# Redesigning a Minibinder for a PAS Domain, Step by Step

The target is a PAS domain S-box protein from *Spelaeibacter cavernicola*; PAS domains are widespread sensory modules. The binder is a 91-residue minibinder. Every structure and every binding effect described here was computed, not measured in a laboratory.

Target sequence: MGRRGGGESMLQSGIDPGQSGEGTRPGTEDIYSSLIERLDLAVAVTNIEGEFVSLNHAFADLLGFTVNEARRYLPSDIVHPDCRHDLERETQQLIDGTVDTVTTYRKLVRRDGTVLHARVHKTIARRGPATVIMTVFDDFTDVVWEYPQIADRGLS

Starting binder sequence: MKRIKFSDLSLEGFKAFLKEMIKNLYKLLKEHDSSERGRKLLSNLDIIDDVVEDIDDSDVSPDDIRFLYLLLDAIFWKIKFHFLDKKNRLQ

A model of the two together, with the target as the first chain:
């Protein structure tokens, strides 16, 4: 807690053990959180237990949540129920080292209950107890629109 | 493009590798700066480039470097998917 002794010395009282004025700087989590907040890429970072460690506004906006709302959910809550087993399998493959990346298509559920089709690129960063999985999301709706027309022209 | 093991690089070697990736990504994206998707990817690349330029003044861990690499790789993946495959199909 931010308890200051006040009895030691005025020089000592300039130090706040609560440490709330300054965000954690370079070293680990601050770089991740600070950086992804500035990006237009929809990014979410989870721990190996499947909980969000970080996510940015682009990810939250994609699904119609605020960032604070999105943090209260698990990835399994946001992934369409039909895809939950795939999510579990992919996560285990990343954790056990079978693969270091997964690129796949994923149905997500927006805040209003509608389904978003996304393409996801997942990569694991193994750090022992701080192992995380980074997921980048791309709106599949735009891609599906472009790809059927491109496929028709390519075959022609 | 070379595949590397992050545990095998010094900080200076890894910073040089990231800078080379960034230069190559800028080269690829300059052909697409008239599209909204291309401009958004360029804007994201600018942000990552600034962070990479600051590496030597901070106590940067191998995991920070790995994270930066993964973001750059994701940008390359988007370029390949949205721009390069389309170009190949016009044959």
């Amino acid at each position: 807690m931010g308890r200051r002794g006040g009895g030691e010395s005025m020089l000592q009282s300039g130090i706040d053990p609560g440490q709330s004025g300054e965000g954690t700087r370079p070293g680990t989590e601050d770089i991740y959180s600070s950086l992804i907040e500035r990006l237009d890429l929809a990014v979410a970072v989870t721990n190996i237990e499947g909980e969000f460690v970080s996510l940015n506004h682009a990810f939250a906006d994609l699904l119609g949540f605020t960032v604070n709302e999105a943090r209260r959910y698990l990835p399994s809550d946001i992934v369409h129920p039909d895809c939950r087993h795939d999510l579990e399998r992919e996560t285990q493959q990343l954790i056990d080292g079978t693969v270091d990346t997964v690129t796949t298509y994923r149905k997500l559920v927006r805040r209003d209950g509608t389904v978003l089709h996304a393409r996801v690129h997942k990569t694991i960063a193994r750090r022992g107890p701080a192992t995380v999985i980074m997921t980048v999301f791309d709106d599949f709706t735009d891609v599906v629109w472009e790809y059927p027309q491109i496929a028709d022209r390519g075959l022609s | 493009m070379k595949r590397i093991k992050f545990s095998d690089l010094s900080l200076e070697g890894f910073k040089a590798f990231l800078k080379e990736m960034i230069k190559n990504l800028y080269k690829l994206l300059k052909e697409h700066d008239s599209s909204e998707r291309g401009r958004k990817l360029l804007s994201n690349l600018d942000i990552i480039d600034d962070v990479v330029e600051d590496i030597d003044d901070s106590d940067v861990s191998p995991d920070d470097i790995r994270f930066l690499y993964l973001l750059l790789d994701a940008i390359f993946w988007k370029i390949k998917f949205h721009f390069l495959d389309k170009k190949n199909r016009l044959q």

The site on the target combines a helix (I31 to R38), the loop that follows it (L39, D40, L41), neighbouring strands (notably R119 to R127 and M134 to D139) and a later helix carrying V143, E146 and I150. It is a mixed surface, with greasy patches beside arginines and aspartates. In the starting design, the binder's second helix lay near the target's L39 and D40, while its third helix covered the strands. Binder F67 rested against target Y32, L35, I36 and M134, and binder L71 against L35 and L39. Each step below made its swaps in the working design, meaning the best design so far.

**Step 1.** I48V + I75T was predicted to impair binding severely, so the starting design remained the working design. I48, on the binder's second helix, had lightly touched target L35 and L39, and I75, on the third, had rested against target L41. With both swaps the model no longer settled on a trustworthy placement, leaving no new contacts to read. Both swaps trim greasy bulk, which may have weakened the hold on this patch.

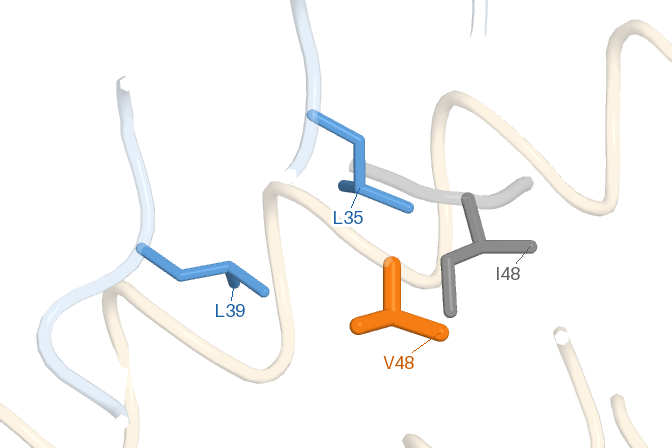
Close-up of I48V in the binder, with target residues L35 and L39 in blue, the old side chain in gray and the new one in orange. Each close-up shows one of several predicted models, with close polar atoms joined by dashes; the discussion ignores those that don't recur across predictions.

**Step 2.** K2E + R66Y was predicted to improve binding, and both swaps were carried forward. Residue 2, in a loop near the binder's start, touched nothing on the target before or after. R66, on the third helix, had also been idle, but Y66 lay against target A125. The binder shifted, and its D63 now met target R126 and hydrogen-bonded to the backbone of G128. An aromatic ring probably suits this strand surface better than another positive charge beside R126 and R127.

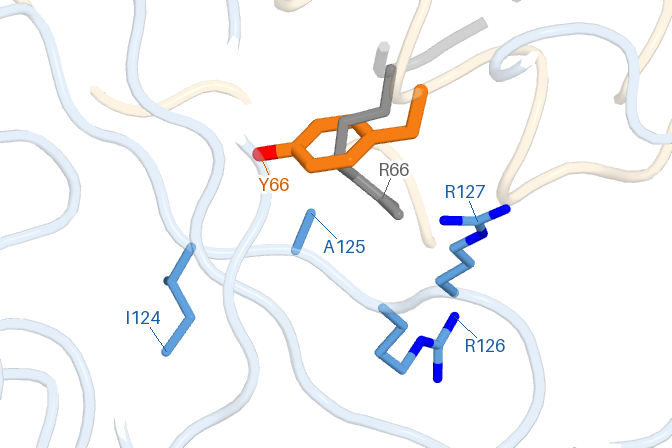
Close-up of R66Y in the binder, with target residues I124, A125, R126 and R127.

**Step 3.** L41K + Q91L left the binder predicted to bind far more weakly, and neither swap was kept. L41, on the second helix, made no steady contact with the target, and K41 made none either. At the binder's last position, Q91 had only brushed target I150 and R153, whereas L91 nestled against Y147 and I150. Elsewhere, binder R37 lost its salt bridge with target D138. That loss may have contributed, but the contacts do not account for so large a drop.

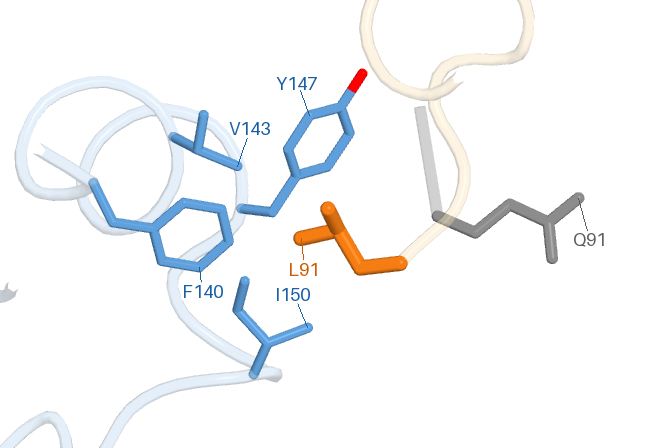
Close-up of Q91L, the old binder laid onto the new pose, with target residues F140, V143, Y147 and I150.

**Step 4.** W77D + D85E was predicted to be harmless, with binding about level, and the working design stayed as it was. Both residues sit on the third helix. W77 had lain against target H121; D77 kept that contact and added a salt bridge with R119. E85 lightly touched F140 and V143, where D85 had touched nothing steadily. The new charge pairing may have offset the lost aromatic bulk.

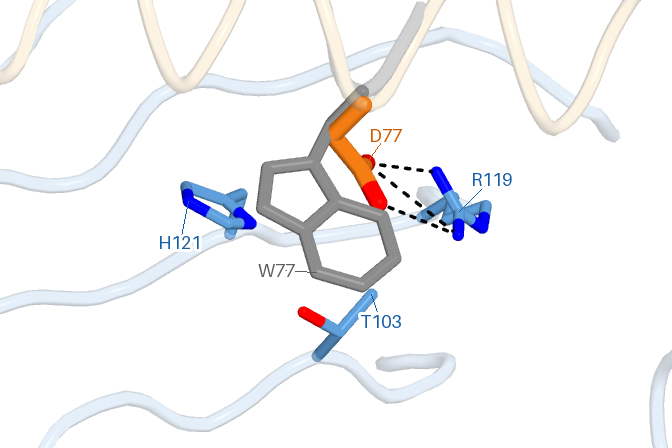
Close-up of W77D in the binder, with target residues T103, R119 and H121.

**Step 5.** With L70V + L71K, computed binding went down sharply, and the pair was dropped. These neighbours on the third helix had both faced greasy ground: L70 met target T123 and M134, and L71 met L35, I36, L39 and M134. After the swaps the binder shifted, V70 touched H121 and V136, and K71 formed a salt bridge with D138. The contacts of N44 and D63 with the target's backbone were lost too. One new charge pair probably could not repay a leucine's greasy contacts, though the two swaps were not separated.

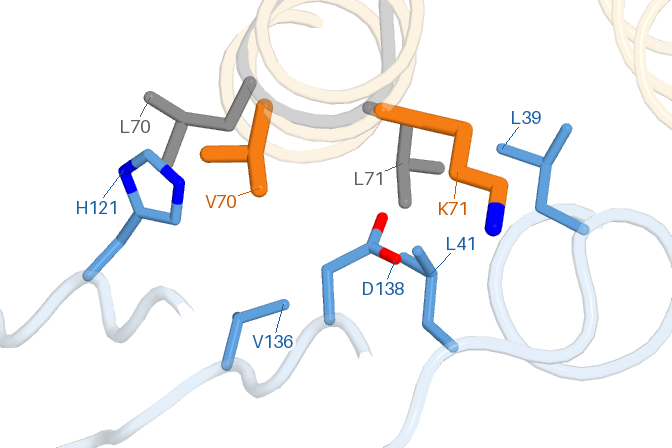
Close-up of L71K and L70V, the old binder laid onto the new pose, with target residues L39, L41, H121, V136 and D138.

**Step 6.** D63S + L70V was predicted to bind more weakly, and the working design was unchanged. D63, on the third helix, had rested against target R126 and hydrogen-bonded to the backbone of G128; S63 touched A125 and R127 instead and lost that bond. V70 kept L70's contacts with T123 and M134. The missing negative charge beside the arginines is a plausible cause, but the partner swap leaves it unproven.

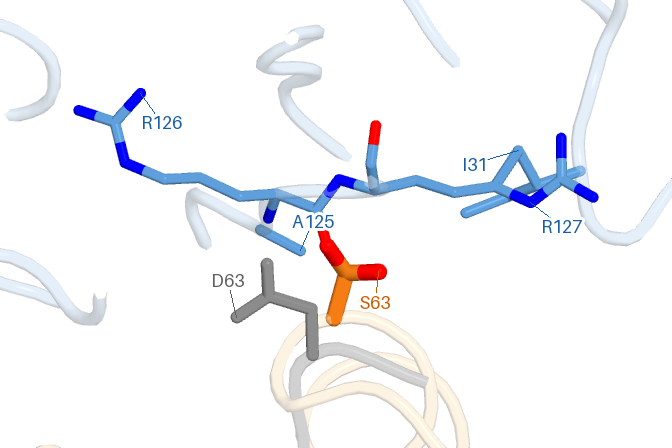
Close-up of D63S, the old binder laid onto the new pose, with target residues I31, A125, R126 and R127.

**Step 7.** D63N + D73E was also predicted to be harmful, by a plain margin, and was set aside. N63 hydrogen-bonded to the backbone of target R126 and touched R127, but no longer reached the backbone of G128. Further along the same helix, D73 had hydrogen-bonded to target H121, while the longer E73 only grazed H121 and T123. Asparagine is close to aspartate in size but uncharged, so lost charge near the arginines may again have mattered.

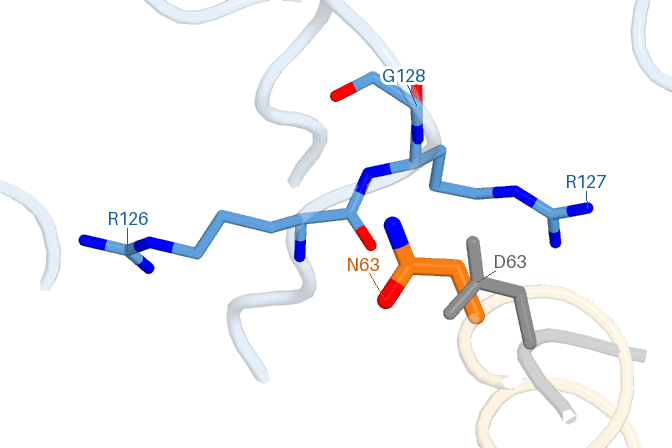
Close-up of D63N in the binder, with target residues R126, R127 and G128.

**Step 8.** I48T + F81M was predicted to weaken binding greatly, and neither swap entered the working design. I48 had rested against target L39 from the second helix, and F81 against R119 and F140 from the third. The model gave no reliable placement for the new pair, so their contacts cannot be compared. Threonine is smaller and more polar than isoleucine, and methionine lacks phenylalanine's ring; either change could have loosened the fit.

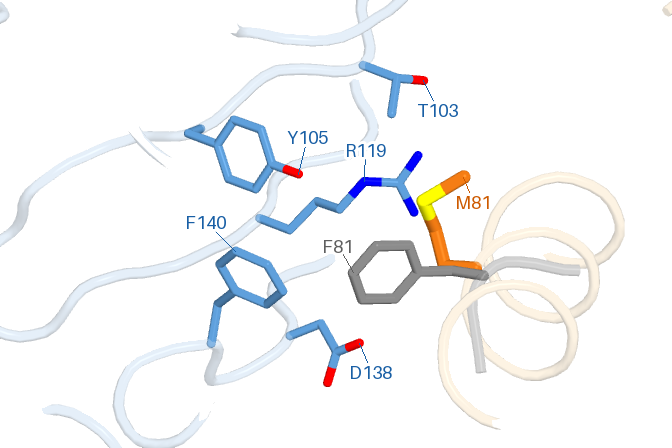
Close-up of F81M, the variant laid onto the earlier design's pose, with target residues T103, Y105, R119, D138 and F140.

**Step 9.** I47F + L71I brought another large predicted loss, and the earlier residues were retained. I47, on the second helix, had covered target R38 and L39; L71 had covered L35, I36, L39 and M134. Again the model found no dependable placement. Both replacements are greasy, so greasiness alone was not enough. Phenylalanine's greater size or isoleucine's branched shape may have spoiled the fit.

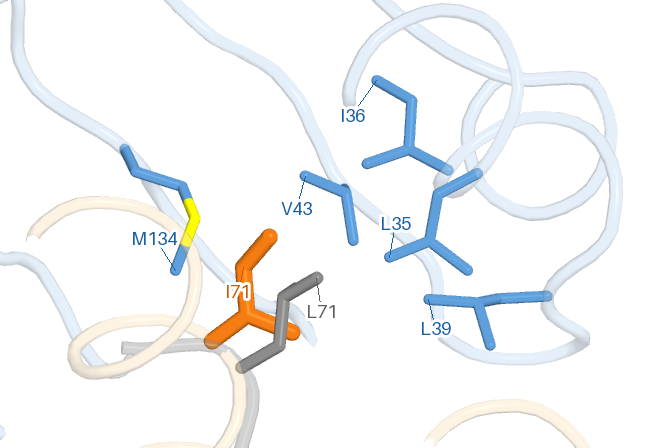
Close-up of L71I, the variant laid onto the earlier design's pose, with target residues L35, I36, L39, V43 and M134.

**Step 10.** I47D + L71V was predicted to bind far more weakly, and the working design carried on without it. D47 gained a salt bridge with target R38 but gave up I47's contact with L39. V71 touched only L39, a fraction of what L71 had covered. New contacts from binder K40, L41 and N44 did not rescue the result, while the R37 salt bridge with target D138 and the D63 bond to the G128 backbone disappeared. The likeliest reason is lost greasy coverage.

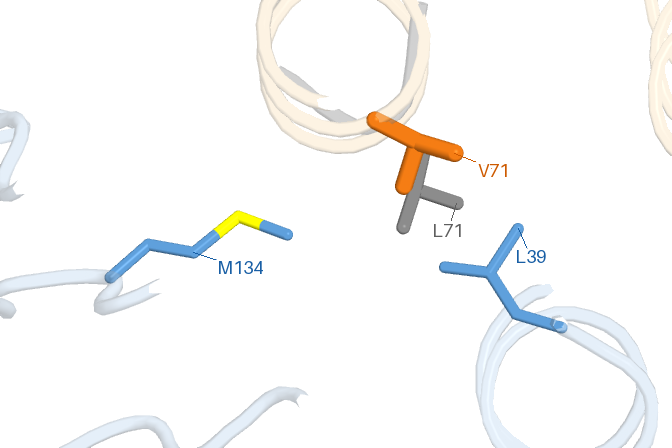
Close-up of L71V, the old binder laid onto the new pose, with target residues L39 and M134.

**Step 11.** For D63N + F81Y, computed binding went down plainly, and both swaps were discarded. The binder shifted, leaving N63 only grazing target Y32, without its former contacts at R126 and G128. Y81 lost F81's contacts with R119 and F140. R37 and D73 also lost their polar links to the target. Removing the charge at position 63 may have hurt, as might adding a hydroxyl to the ring at 81; the pair cannot tell them apart.

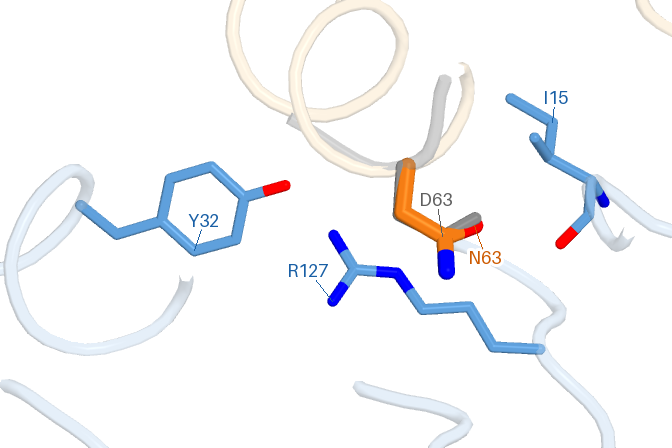
Close-up of D63N, the old binder laid onto the new pose, with target residues I15, Y32 and R127.

**Step 12.** R3Y + N88S made little predicted difference, and the working design was not altered. R3, in the loop near the binder's start, had lain against target D100, and Y3 left that contact empty. Residue 88, near the end of the third helix, had no steady contact as either N or S. The contact at D100 was perhaps too peripheral to count for much.

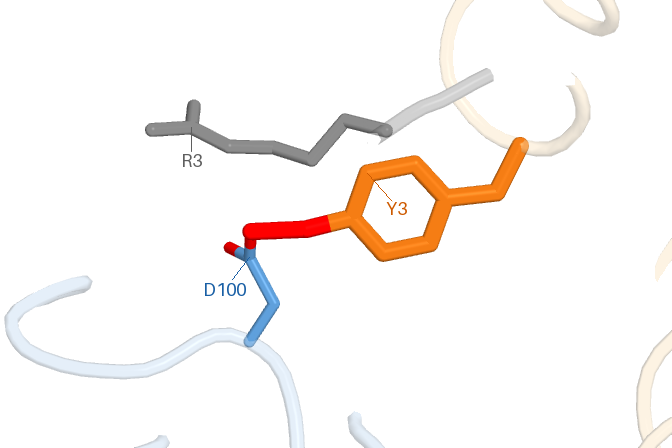
Close-up of R3Y, the old binder laid onto the new pose, with target residue D100.

**Step 13.** F67E + N88I was predicted to bind more tightly, and the pair joined the working design. On the third helix, F67 had touched target Y32, A125, R127, V132 and M134. E67 gave up V132 and M134, kept the others and formed a salt bridge with R127. Near the helix's end, I88 reached Y147 and I150, where N88 had touched nothing steadily. A negative charge facing an arginine and a greasy side chain facing greasy residues both make chemical sense, but the gain cannot be divided between them.

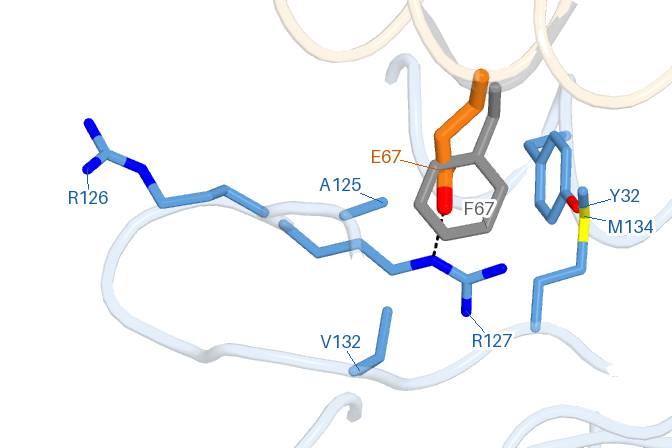
Close-up of F67E in the binder, with target residues Y32, A125, R126, R127, V132 and M134.

**Step 14.** D64N + I88R was predicted to be very harmful, so D64 and I88 stayed. N64, on the third helix, kept its hydrogen bond to target T28 and added one to that residue's backbone, so its own contacts offer no explanation. R88 held on to I150 but lost Y147. Putting a charge where a greasy side chain had sat is a plausible cause.

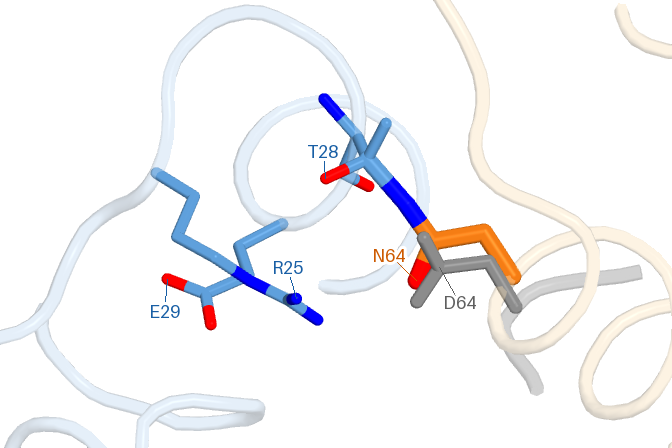
Close-up of D64N in the binder, with target residues R25, T28 and E29.

**Step 15.** D63W + I88V was predicted to impair binding severely, and the working design kept D63 and I88. W63 lay across target R126 and R127, its backbone hydrogen-bonding to R127, while V88 lost contact with Y147 and I150. The binder also shifted, and its D64 exchanged a hydrogen bond to T28 for a position near the like-charged D30. Valine's shorter side chain may explain the gap at 88, and the bulky, uncharged tryptophan may have added to the harm.

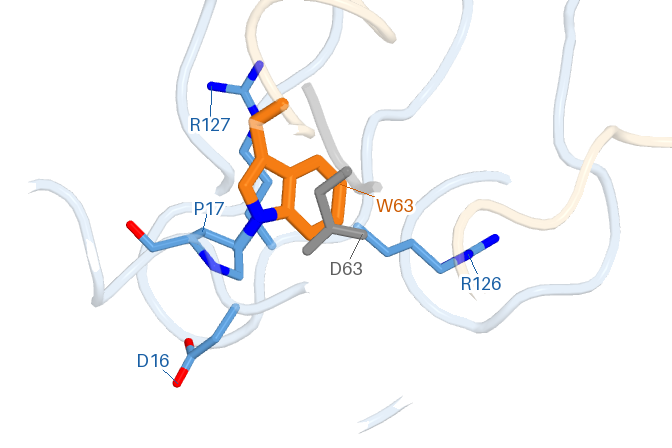
Close-up of D63W in the binder, with target residues D16, P17, R126 and R127.

**Step 16.** N44D + L70V was predicted to improve binding, and both swaps were carried forward. On the second helix, D44 stayed against target L39 and D40 and hydrogen-bonded to the backbone of both D40 and L41, where N44 had reached only D40's. V70 touched T123 and M134. D63 regained its bond to the G128 backbone, although K78 lost its salt bridge with D138. The extra backbone bond at 44 is a reasonable explanation, though the swaps were not tested apart.

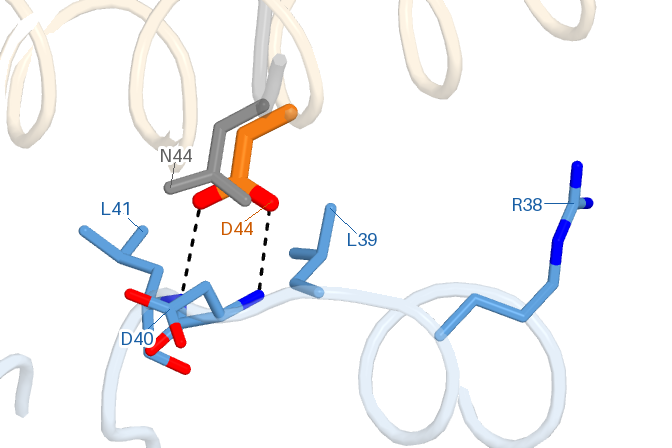
Close-up of N44D in the binder, with target residues R38, L39, D40 and L41.

**Step 17.** D59K + D64E left predicted binding about where it was, and neither swap was adopted. Residue 59, in a loop, made no steady contact before or after. D64 had none in the current pose, and E64 merely grazed target I31. Both sites seem to lie at the margin of the interface, which would fit the small effect.

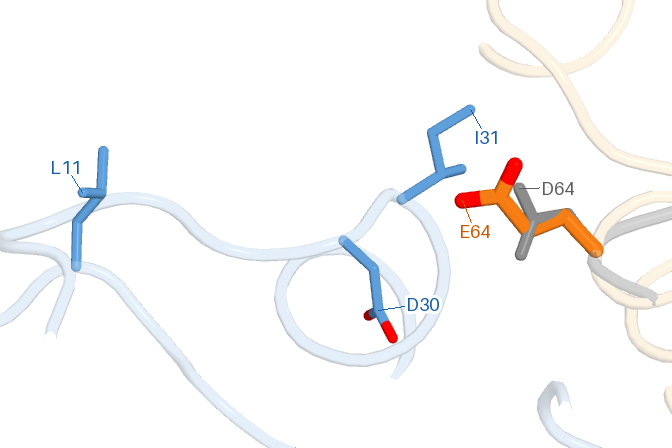
Close-up of D64E in the binder, with target residues L11, D30 and I31.

The best design overall was therefore the one reached in step 16, carrying K2E, R66Y, F67E, N88I, N44D and L70V. It is predicted to bind far more tightly than the starting design.

Final binder sequence: MERIKFSDLSLEGFKAFLKEMIKNLYKLLKEHDSSERGRKLLSDLDIIDDVVEDIDDSDVSPDDIYELYVLLDAIFWKIKFHFLDKKIRLQ

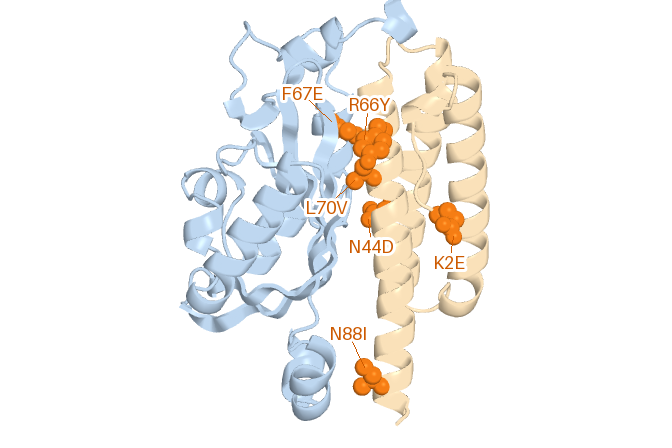
The whole final complex, target in pale blue and binder in pale orange, with the side chains that differ from the start shown as orange spheres.

**What this target wants from a binder.** The predictions favor a greasy core where the binder's second and third helices meet target L35, L39 and M134. Leucine looks best at 71, since lysine, isoleucine and valine all came with large predicted losses, and isoleucine at 47 and 48 is the safer choice. Each of those swaps had a partner, so the blame is shared. Around the core, charge should be matched: aspartate at 63 near R126, and glutamate at 67 facing R127. Aspartate at 44 suits the backbone of the D40 loop, and tyrosine at 66 suits the strand at A125. Isoleucine at 88 fits Y147 and I150, where arginine and valine accompanied large losses. Position 70 depends on its company: valine appeared in both failed and successful pairs. Phenylalanine at 81 is worth keeping, though its swaps were never isolated. Positions 3, 59 and 77 tolerated the changes tried. The main things to avoid are charge in the greasy core, loss of the negative charge at 63, and the assumption that one new salt bridge will repay lost greasy contact.